The target is the bacterial small ribosomal subunit protein uS15.

Target sequence: MMLNKIIKDTIIKKFAVHKNDTGSTEIQVAILTKEIEELTKHLKENKHDFSSRYGLFKKIGQRRKLLKYFKKENLEGFEKLTANLKL

Starting binder sequence: GEEEEVEELVEILLERIEKLRSGKLKIIDLEVNIDDNVLFIIIMLIDGEVFAYIFVGDEDGKKIEKFFAEEVKDKEKLKKILRKAIKAAKKNQ

The two are predicted to dock like this:
């Protein structure tokens, strides 16, 4: 897990739809986006880290699948989320 | 041919890179089909500099054949990484 607990909790609070909503699609996409950013920074200085390359690719795919599902379920929410994350 | 695909992608990506520099975008995340393969292109600003990461593989990402990572200082650097990635994608016959 790339993100520490404090960063994850901050993301959960920012994107939570309800107090109890720690697993919503919006939160998952936001966490993946931050994890992708951190992995990309890591790979800039550690090109030979094949495990991180694979991890980065996997997280990009996970985010893409969630966004495709979310767009289909809630287009307005999808548009707000992608604007907020600047995707 | 390859060079036409390179030039087309270069123009698309340069427009998006301008949005990245201006802060309108935080990340460029594109999939591009090249023959039977896919380029998975990620471009971000890192410490004020543009970096591109390109994975070459099949649609499901089960076979990642090549990985390219470069700082993109100008159009010529962008053309160079794209040319390498497209050539790698076309080697599967």
């Amino acid at each position: 897990m790339m993100l520490n607990k404090i960063i994850k909790d901050t993301i959960i609070k920012k994107f939570a739809v309800h107090k109890n909503d720690t697993g919503s699609t919006e939160i998952q996409v936001a966490i993946l986006t931050k994890e992708i950013e951190e992995l990309t920074k890591h790979l800039k200085e550690n090109k030979h880290d094949f495990s991180s390359r694979y991890g980065l690719f996997k997280k990009i795919g996970q985010r893409r699948k969630l966004l495709k599902y979310f767009k289909k379920e809630n287009l307005e929410g999808f548009e707000k989320l992608t604007a907020n994350l600047k995707l | 041919g390859e060079e036409e695909e390179v030039e087309e992608l270069v123009e698309i990506l340069l427009e998006r890179i301008e949005k990245l520099r201006s802060g309108k975008l935080k990340i460029i995340d594109l999939e591009v089909n090249i023959d039977d393969n896919v380029l998975f292109i990620i471009i971000m600003l890192i410490d004020g500099e543009v970096f591109a990461y390109i994975f070459v593989g099949d649609e499901d990402g089960k076979k990642i054949e090549k990985f390219f990572a470069e700082e993109v200082k100008d159009k010529e650097k962008l053309k160079k990484i794209l040319r390498k990635a497209i050539k790698a994608a076309k080697k599967n016959q």

All structures and outcomes here are computed predictions, not experimental measurements.

The first mutant changes the binder's glutamate 31 to proline. The starting design, our initial reference, has no reliable pose from which to read contacts. Modelling suggests essentially unchanged binding, so the reference stands. Pro31 rests against target Arg64, with no evident benefit.

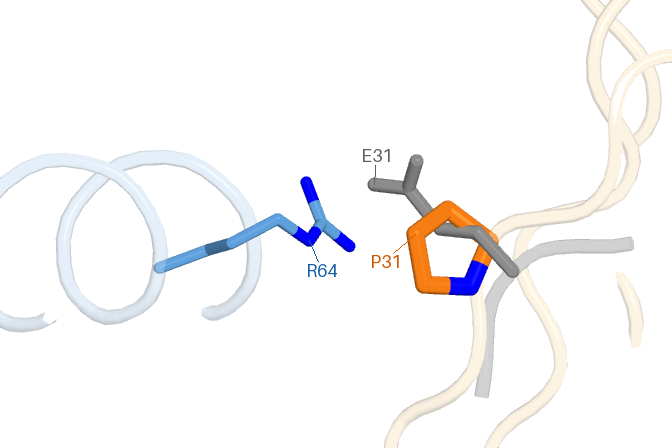
Glutamate 31 to proline beside target Arg64, with the old side chain gray, the new one orange and target residues blue. In every panel, a dashed line is a polar contact in that particular model; only those that persist from model to model count as bonds in the text.

Next come leucine 30 to tyrosine and phenylalanine 51 to glutamine, both strand positions, again with no earlier contacts to compare. The pair is predicted to enhance affinity and becomes the reference. Gln51 lies against target Lys44, while Tyr30 makes no lasting contact. Glutamine may suit a charged neighbor better than phenylalanine, but neither change is tested alone.

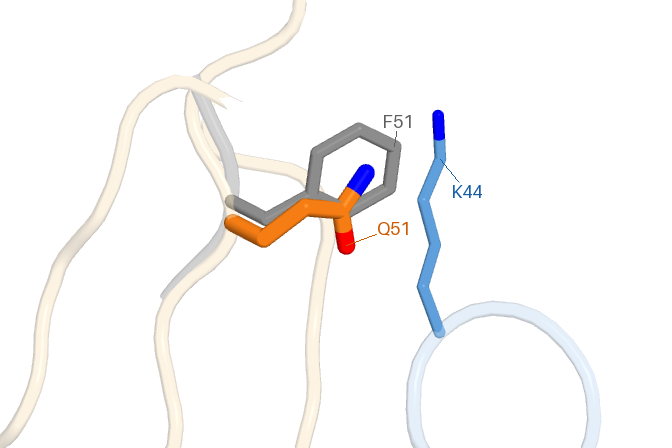
Phenylalanine 51 to glutamine, with target Lys44.

Isoleucine 27 to phenylalanine alters a loop residue that only grazes target Ile36, Arg63, Lys86 and Leu87. Predicted binding is about the same, and Ile27 stays. The ring packs against target Thr33, Ile36, Glu37 and Leu87, so added contact need not bring a gain.

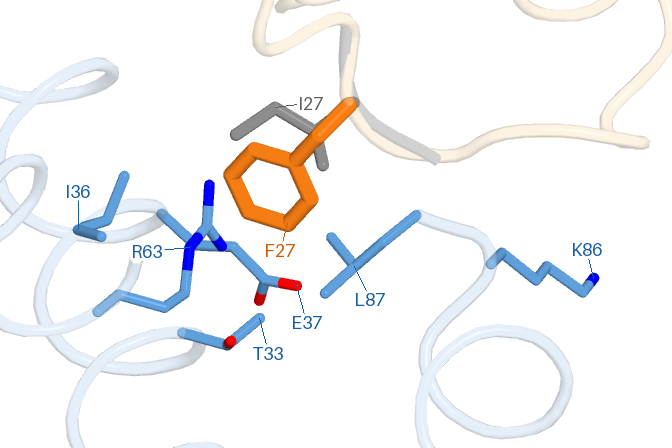
Isoleucine 27 to phenylalanine, with target Thr33, Ile36, Glu37, Arg63, Lys86 and Leu87.

Lysine 26 to phenylalanine is paired with isoleucine 46 to leucine. In the loop, Lys26 forms a salt bridge with target Glu37 and a backbone hydrogen bond with Lys86. On the second strand, Ile46 touches target Thr40, Lys41 and Lys44. The model suggests little change in binding, and neither is kept. The pose shifts, putting Phe26 against target Glu37, Thr40 and Lys41, and Leu46 against Leu43 and Lys44. New packing may offset the lost bonds.

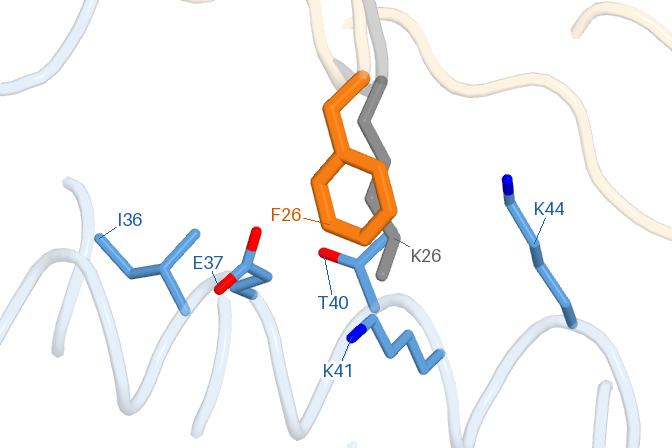
Lysine 26 to phenylalanine, with the old binder laid onto the new pose, near target Glu37, Thr40 and Lys41.

The next mutant combines phenylalanine 55 to lysine with phenylalanine 67 to tyrosine. On the third strand, Phe55 covers target Arg53, Leu56 and Phe57; on the fourth, Phe67 leans on Arg53. The pair is predicted to reduce affinity sharply and is dropped. No reliable pose emerges. A positive charge between hydrophobic residues and an arginine is a plausible cause, though the tyrosine may contribute.

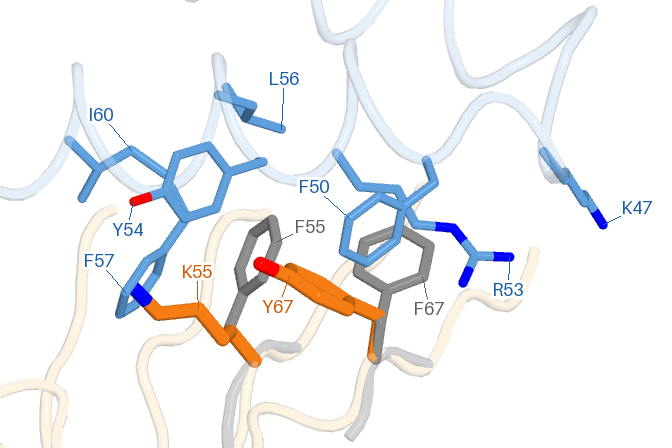
Phenylalanine 55 to lysine and phenylalanine 67 to tyrosine, laid onto the earlier pose, near target Arg53, Leu56 and Phe57.

Isoleucine 42 to leucine comes with tyrosine 53 to phenylalanine. Both are strand residues: Ile42 touches target Ile60, while Tyr53 packs against target Thr40 and Leu43 and hydrogen-bonds to the Thr40 backbone. Predicted binding is stronger, making this the reference. Leu42 reaches target Ile36 and Leu56 as well as Ile60, and Phe53 keeps its packing without the hydrogen bond. Binder Ala69 gains a backbone hydrogen bond to target Lys47, while binder Ile46 loses one to Lys44. A closer hydrophobic fit may explain the pair's gain.

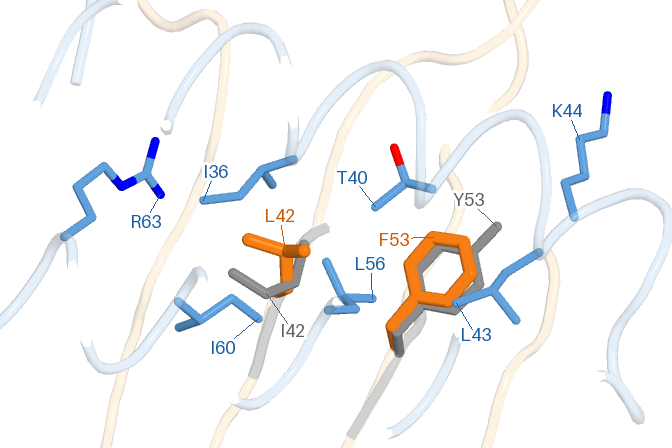
Isoleucine 42 to leucine and tyrosine 53 to phenylalanine, near target Ile36, Thr40, Leu43, Leu56 and Ile60.

Phenylalanine 55 to proline and phenylalanine 67 to glutamate revisit the rings around target Arg53. The calculation suggests far poorer binding, so both rings stay. The mutant has no dependable pose. Proline lacks the backbone NH used in strand pairing, so sheet damage may compound the lost packing.

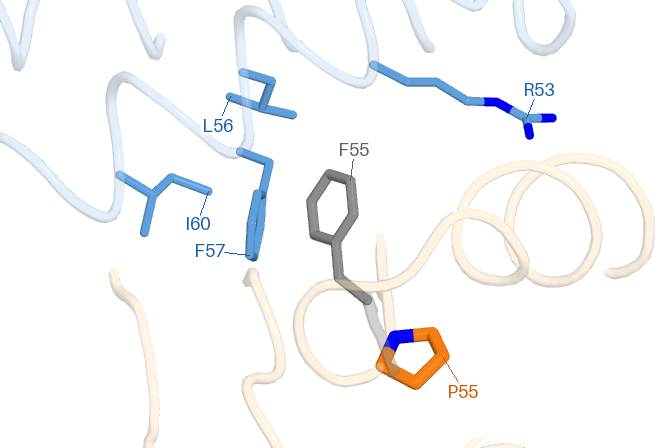
Phenylalanine 55 to proline, laid onto the earlier pose, with target Arg53, Leu56, Phe57 and Ile60.

Phenylalanine 40 to proline and isoleucine 46 to valine both fall on the second strand. Phe40 contacts target Phe57 and Arg64, and Ile46 contacts target Thr40, Lys41 and Lys44. The predicted effect is a large loss of affinity, and the mutant is discarded. Again no pose is convincing. Proline replacing a ring in a strand is the likelier culprit, but valine cannot be cleared.

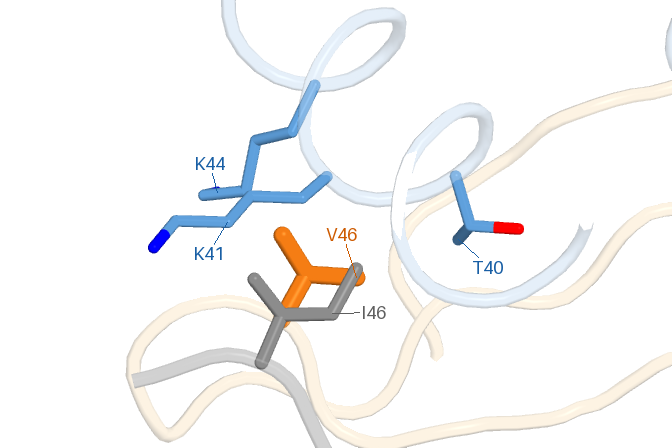
Isoleucine 46 to valine, with target Thr40, Lys41 and Lys44.

Leucine 25 to glutamate changes a loop residue resting on Leu87, the target's last residue. Binding is predicted to be much weaker, so Leu25 stays. This single change leaves no reliable pose, suggesting that the leucine pairing is an anchor that a carboxylate cannot replace.

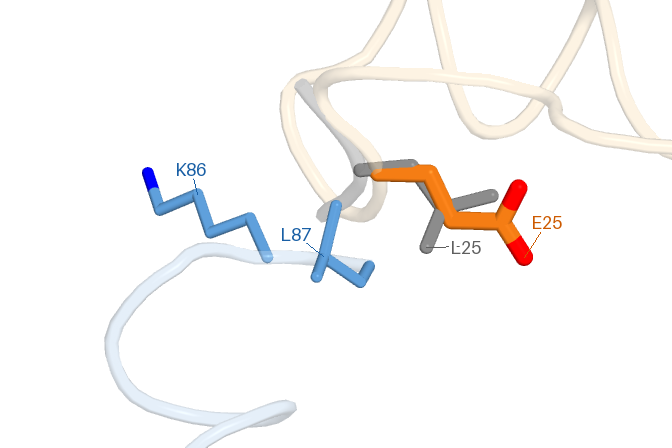
Leucine 25 to glutamate, with target Lys86 and Leu87.

Isoleucine 27 to methionine replaces a side chain that now packs against target Leu87. Modelling suggests better binding, and the mutant becomes the reference. Met27 adds target Ile36 and Glu37, while binder Leu42 picks up target Thr40 and binder Phe53 picks up Lys44. Phenylalanine reached similar residues without benefit in an earlier reference, so methionine's flexibility may be what helps.

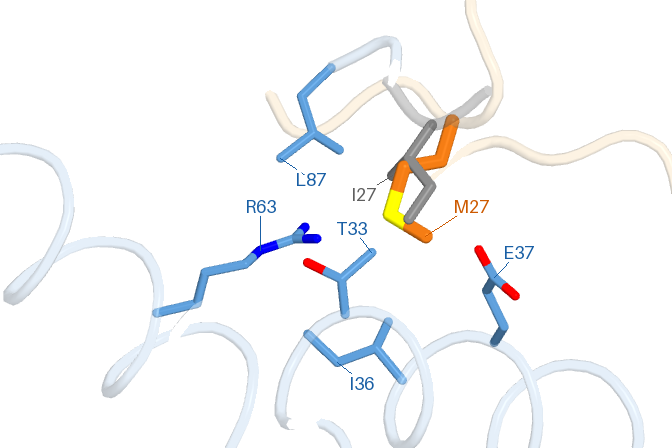
Isoleucine 27 to methionine, with target Thr33, Ile36, Glu37, Arg63 and Leu87.

Phenylalanine 53 to valine shrinks a residue lying on target Thr40, Leu43 and Lys44. The change is predicted to be roughly neutral and is not kept. Val53 merely brushes target Thr40 and Leu56, and binder Ala69 stops packing against target Lys47. The ring appears dispensable here.

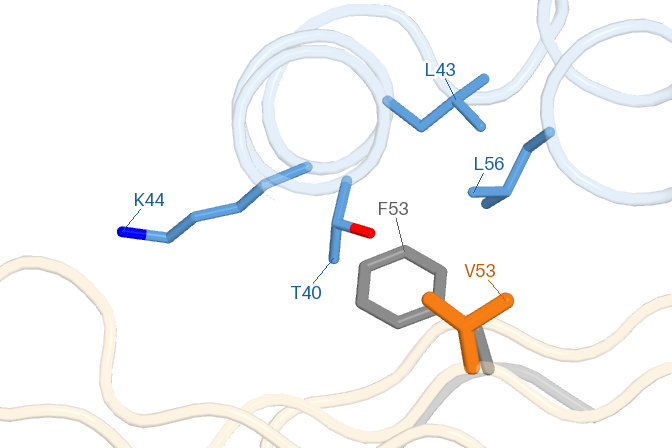
Phenylalanine 53 to valine, with target Thr40, Leu43, Lys44 and Leu56.

Glycine 23 to proline is joined by aspartate 29 to glutamine. The loop's Gly23 hydrogen-bonds through its backbone to target Lys86, and Asp29, on the first strand, forms a salt bridge with target Arg63. Predicted binding is far weaker, and the reference holds. Pro23 has no stable contact, and Gln29 offers Arg63 only a neutral hydrogen bond. Either loss could matter, and a new contact between binder Phe55 and target Ile60 does not compensate.

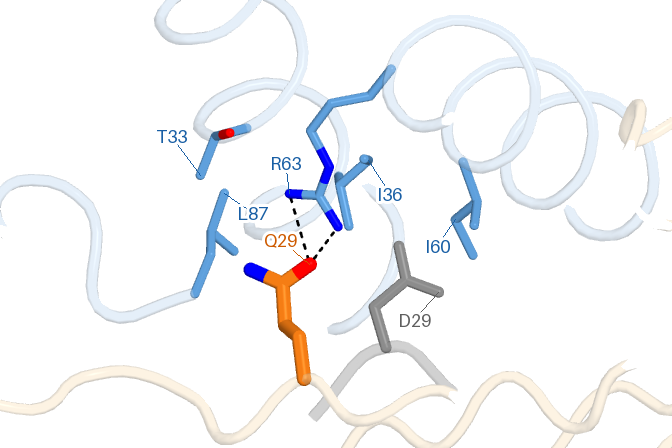
Aspartate 29 to glutamine, with target Arg63 and its neighbors Ile36 and Ile60.

Methionine 27 to glutamate and phenylalanine 55 to methionine alter the contacts with target Ile36, Glu37 and Leu87, and with Arg53, Leu56 and Phe57, respectively. The model suggests much poorer binding, so neither is kept. Glu27 bridges to target Arg63 and still touches Leu87, while Met55 retains only Phe57. Binder Leu25 leaves target Leu87, and binder Leu42 leaves Ile36 and Thr40. The salt bridge seems a poor trade for this packing.

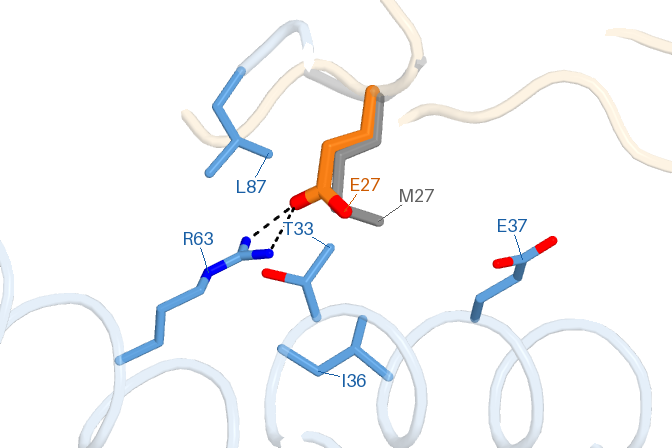
Methionine 27 to glutamate, with target Thr33, Ile36, Glu37, Arg63 and Leu87.

Lysine 26 to arginine accompanies methionine 44 to threonine. Lys26 holds target Glu37 and Lys86, while Met44, on the second strand, touches target Glu37 and Thr40. The pair is predicted to raise affinity and becomes the reference. Arg26 keeps the lysine's interactions and adds a hydrogen bond to the backbone of target Leu85. Thr44 touches only Thr40, and a few nearby contacts lapse, including binder Asp47's salt bridge to target Lys44. Arginine's broader hydrogen-bonding head may help, though threonine's share is unknown.

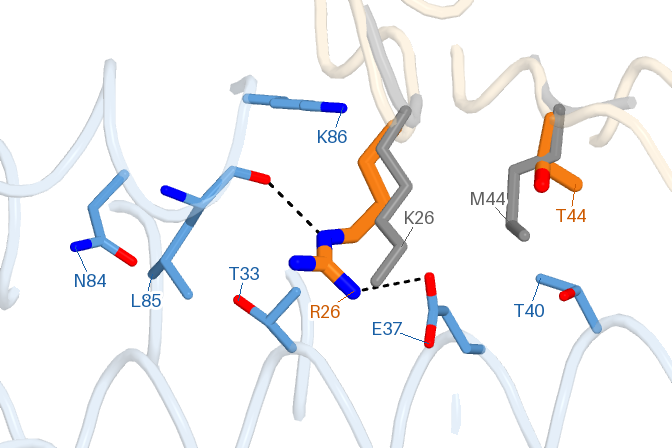
Lysine 26 to arginine and methionine 44 to threonine, near target Glu37, Thr40, Leu85 and Lys86.

Leucine 42 to alanine comes with isoleucine 46 to glutamate. Leu42 sits against target Ile36, Leu56 and Ile60, and Ile46 against Thr40, Lys41 and Lys44. Computed binding is far weaker, and both are dropped. Glu46 hydrogen-bonds to target Thr40 and Lys44, but Ala42 scarcely reaches Ile60, and binder Met27 loses target Glu37 and Leu87. Emptying the hydrophobic patch probably costs more than polar contacts repay.

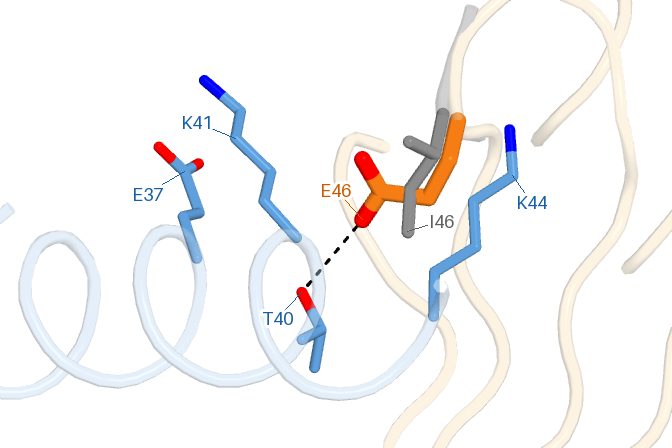
Isoleucine 46 to glutamate, with target Glu37, Thr40, Lys41 and Lys44.

Glutamate 31 to glutamine is combined with phenylalanine 55 to isoleucine. Glu31 forms a salt bridge with target Arg64, and Phe55 spans target Arg53, Leu56 and Phe57. Modelling suggests about equal binding, leaving the reference in place. Gln31 hydrogen-bonds to Arg64, and Ile55 retains only Phe57. Met55 lost the same contacts, which hints that Glu27 did much of the harm in that mutant.

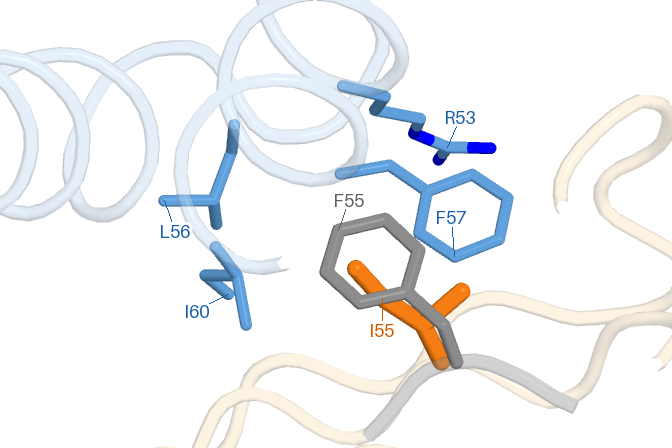
Phenylalanine 55 to isoleucine, with target Arg53, Leu56, Phe57 and Ile60.

Lysine 24 to tyrosine and arginine 26 to tryptophan both sit in the loop. Lys24 grazes target Lys86, and Arg26 bonds to target Glu37, Leu85 and Lys86. A steep fall in affinity is predicted, and the pair is set aside. Tyr24 still only grazes Lys86. Trp26 keeps the packing and backbone pairing but loses the Glu37 salt bridge and Leu85 hydrogen bond. Those losses may matter in this pose, although Phe26 was tolerated in another.

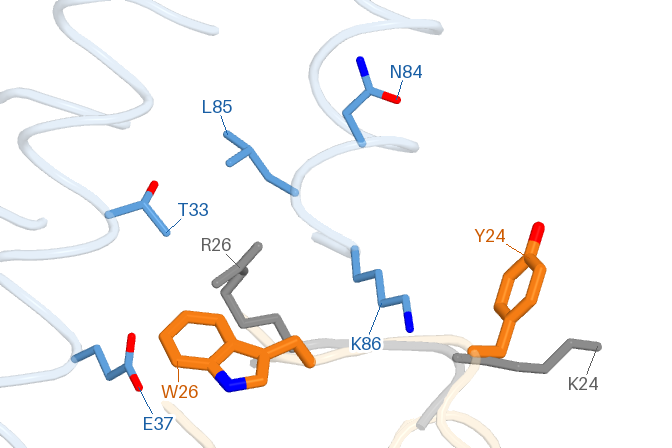
Lysine 24 to tyrosine and arginine 26 to tryptophan, near target Glu37, Leu85 and Lys86.

Isoleucine 46 to leucine is paired with glutamine 51 to asparagine. Both old residues touch target Lys44, and Ile46 also touches Thr40 and Lys41. Predicted binding is about the same, so the reference stays. These contacts persist, and Leu46 adds a backbone hydrogen bond to Lys44, while binder Thr44 leaves target Thr40. Similar side chains seem interchangeable here.

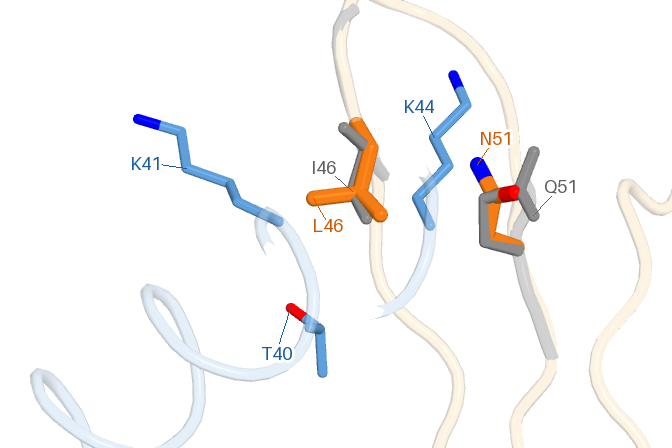
Isoleucine 46 to leucine and glutamine 51 to asparagine, with target Thr40, Lys41 and Lys44.

The best design carries Arg26, Met27, Tyr30, Leu42, Thr44, Gln51 and Phe53. It is predicted to bind far better than the start, with a confidently modelled interface.

Final binder sequence: GEEEEVEELVEILLERIEKLRSGKLRMIDYEVNIDDNVLFILITLIDGEVQAFIFVGDEDGKKIEKFFAEEVKDKEKLKKILRKAIKAAKKNQ

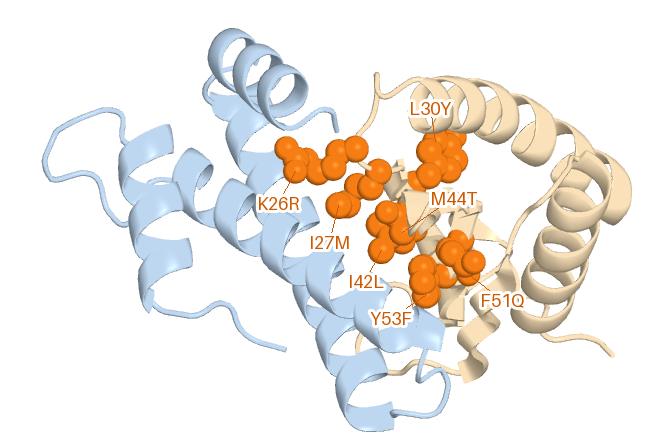
The final complex, with the target pale blue, the binder pale orange and side chains that differ from the start as orange spheres.

Against uS15, the predictions favor a hydrophobic sheet face laid across the target's helices. Binder Leu42 meets target Ile36, Leu56 and Ile60, while binder Phe40 and Phe55 cover target Phe57. The binder's loop holds the target's C-terminal end, with Leu25 and flexible Met27 against Leu87, and Gly23 and Arg26 hydrogen-bonded to Lys86. Complementary charges line the edges: binder Arg26 faces target Glu37, binder Asp29 and Glu31 face Arg63 and Arg64, and binder Glu49 faces Lys44.

The models tolerate leucine at binder position 46, asparagine at 51, valine at 53, isoleucine at 55 and glutamine at 31. They most clearly disfavor glutamate at 25. With less certainty, because the changes came in pairs, they argue against charges at 27 or 55, alanine at 42, tryptophan at 26, losing the acid at 29, and proline at 23, 40 or 55.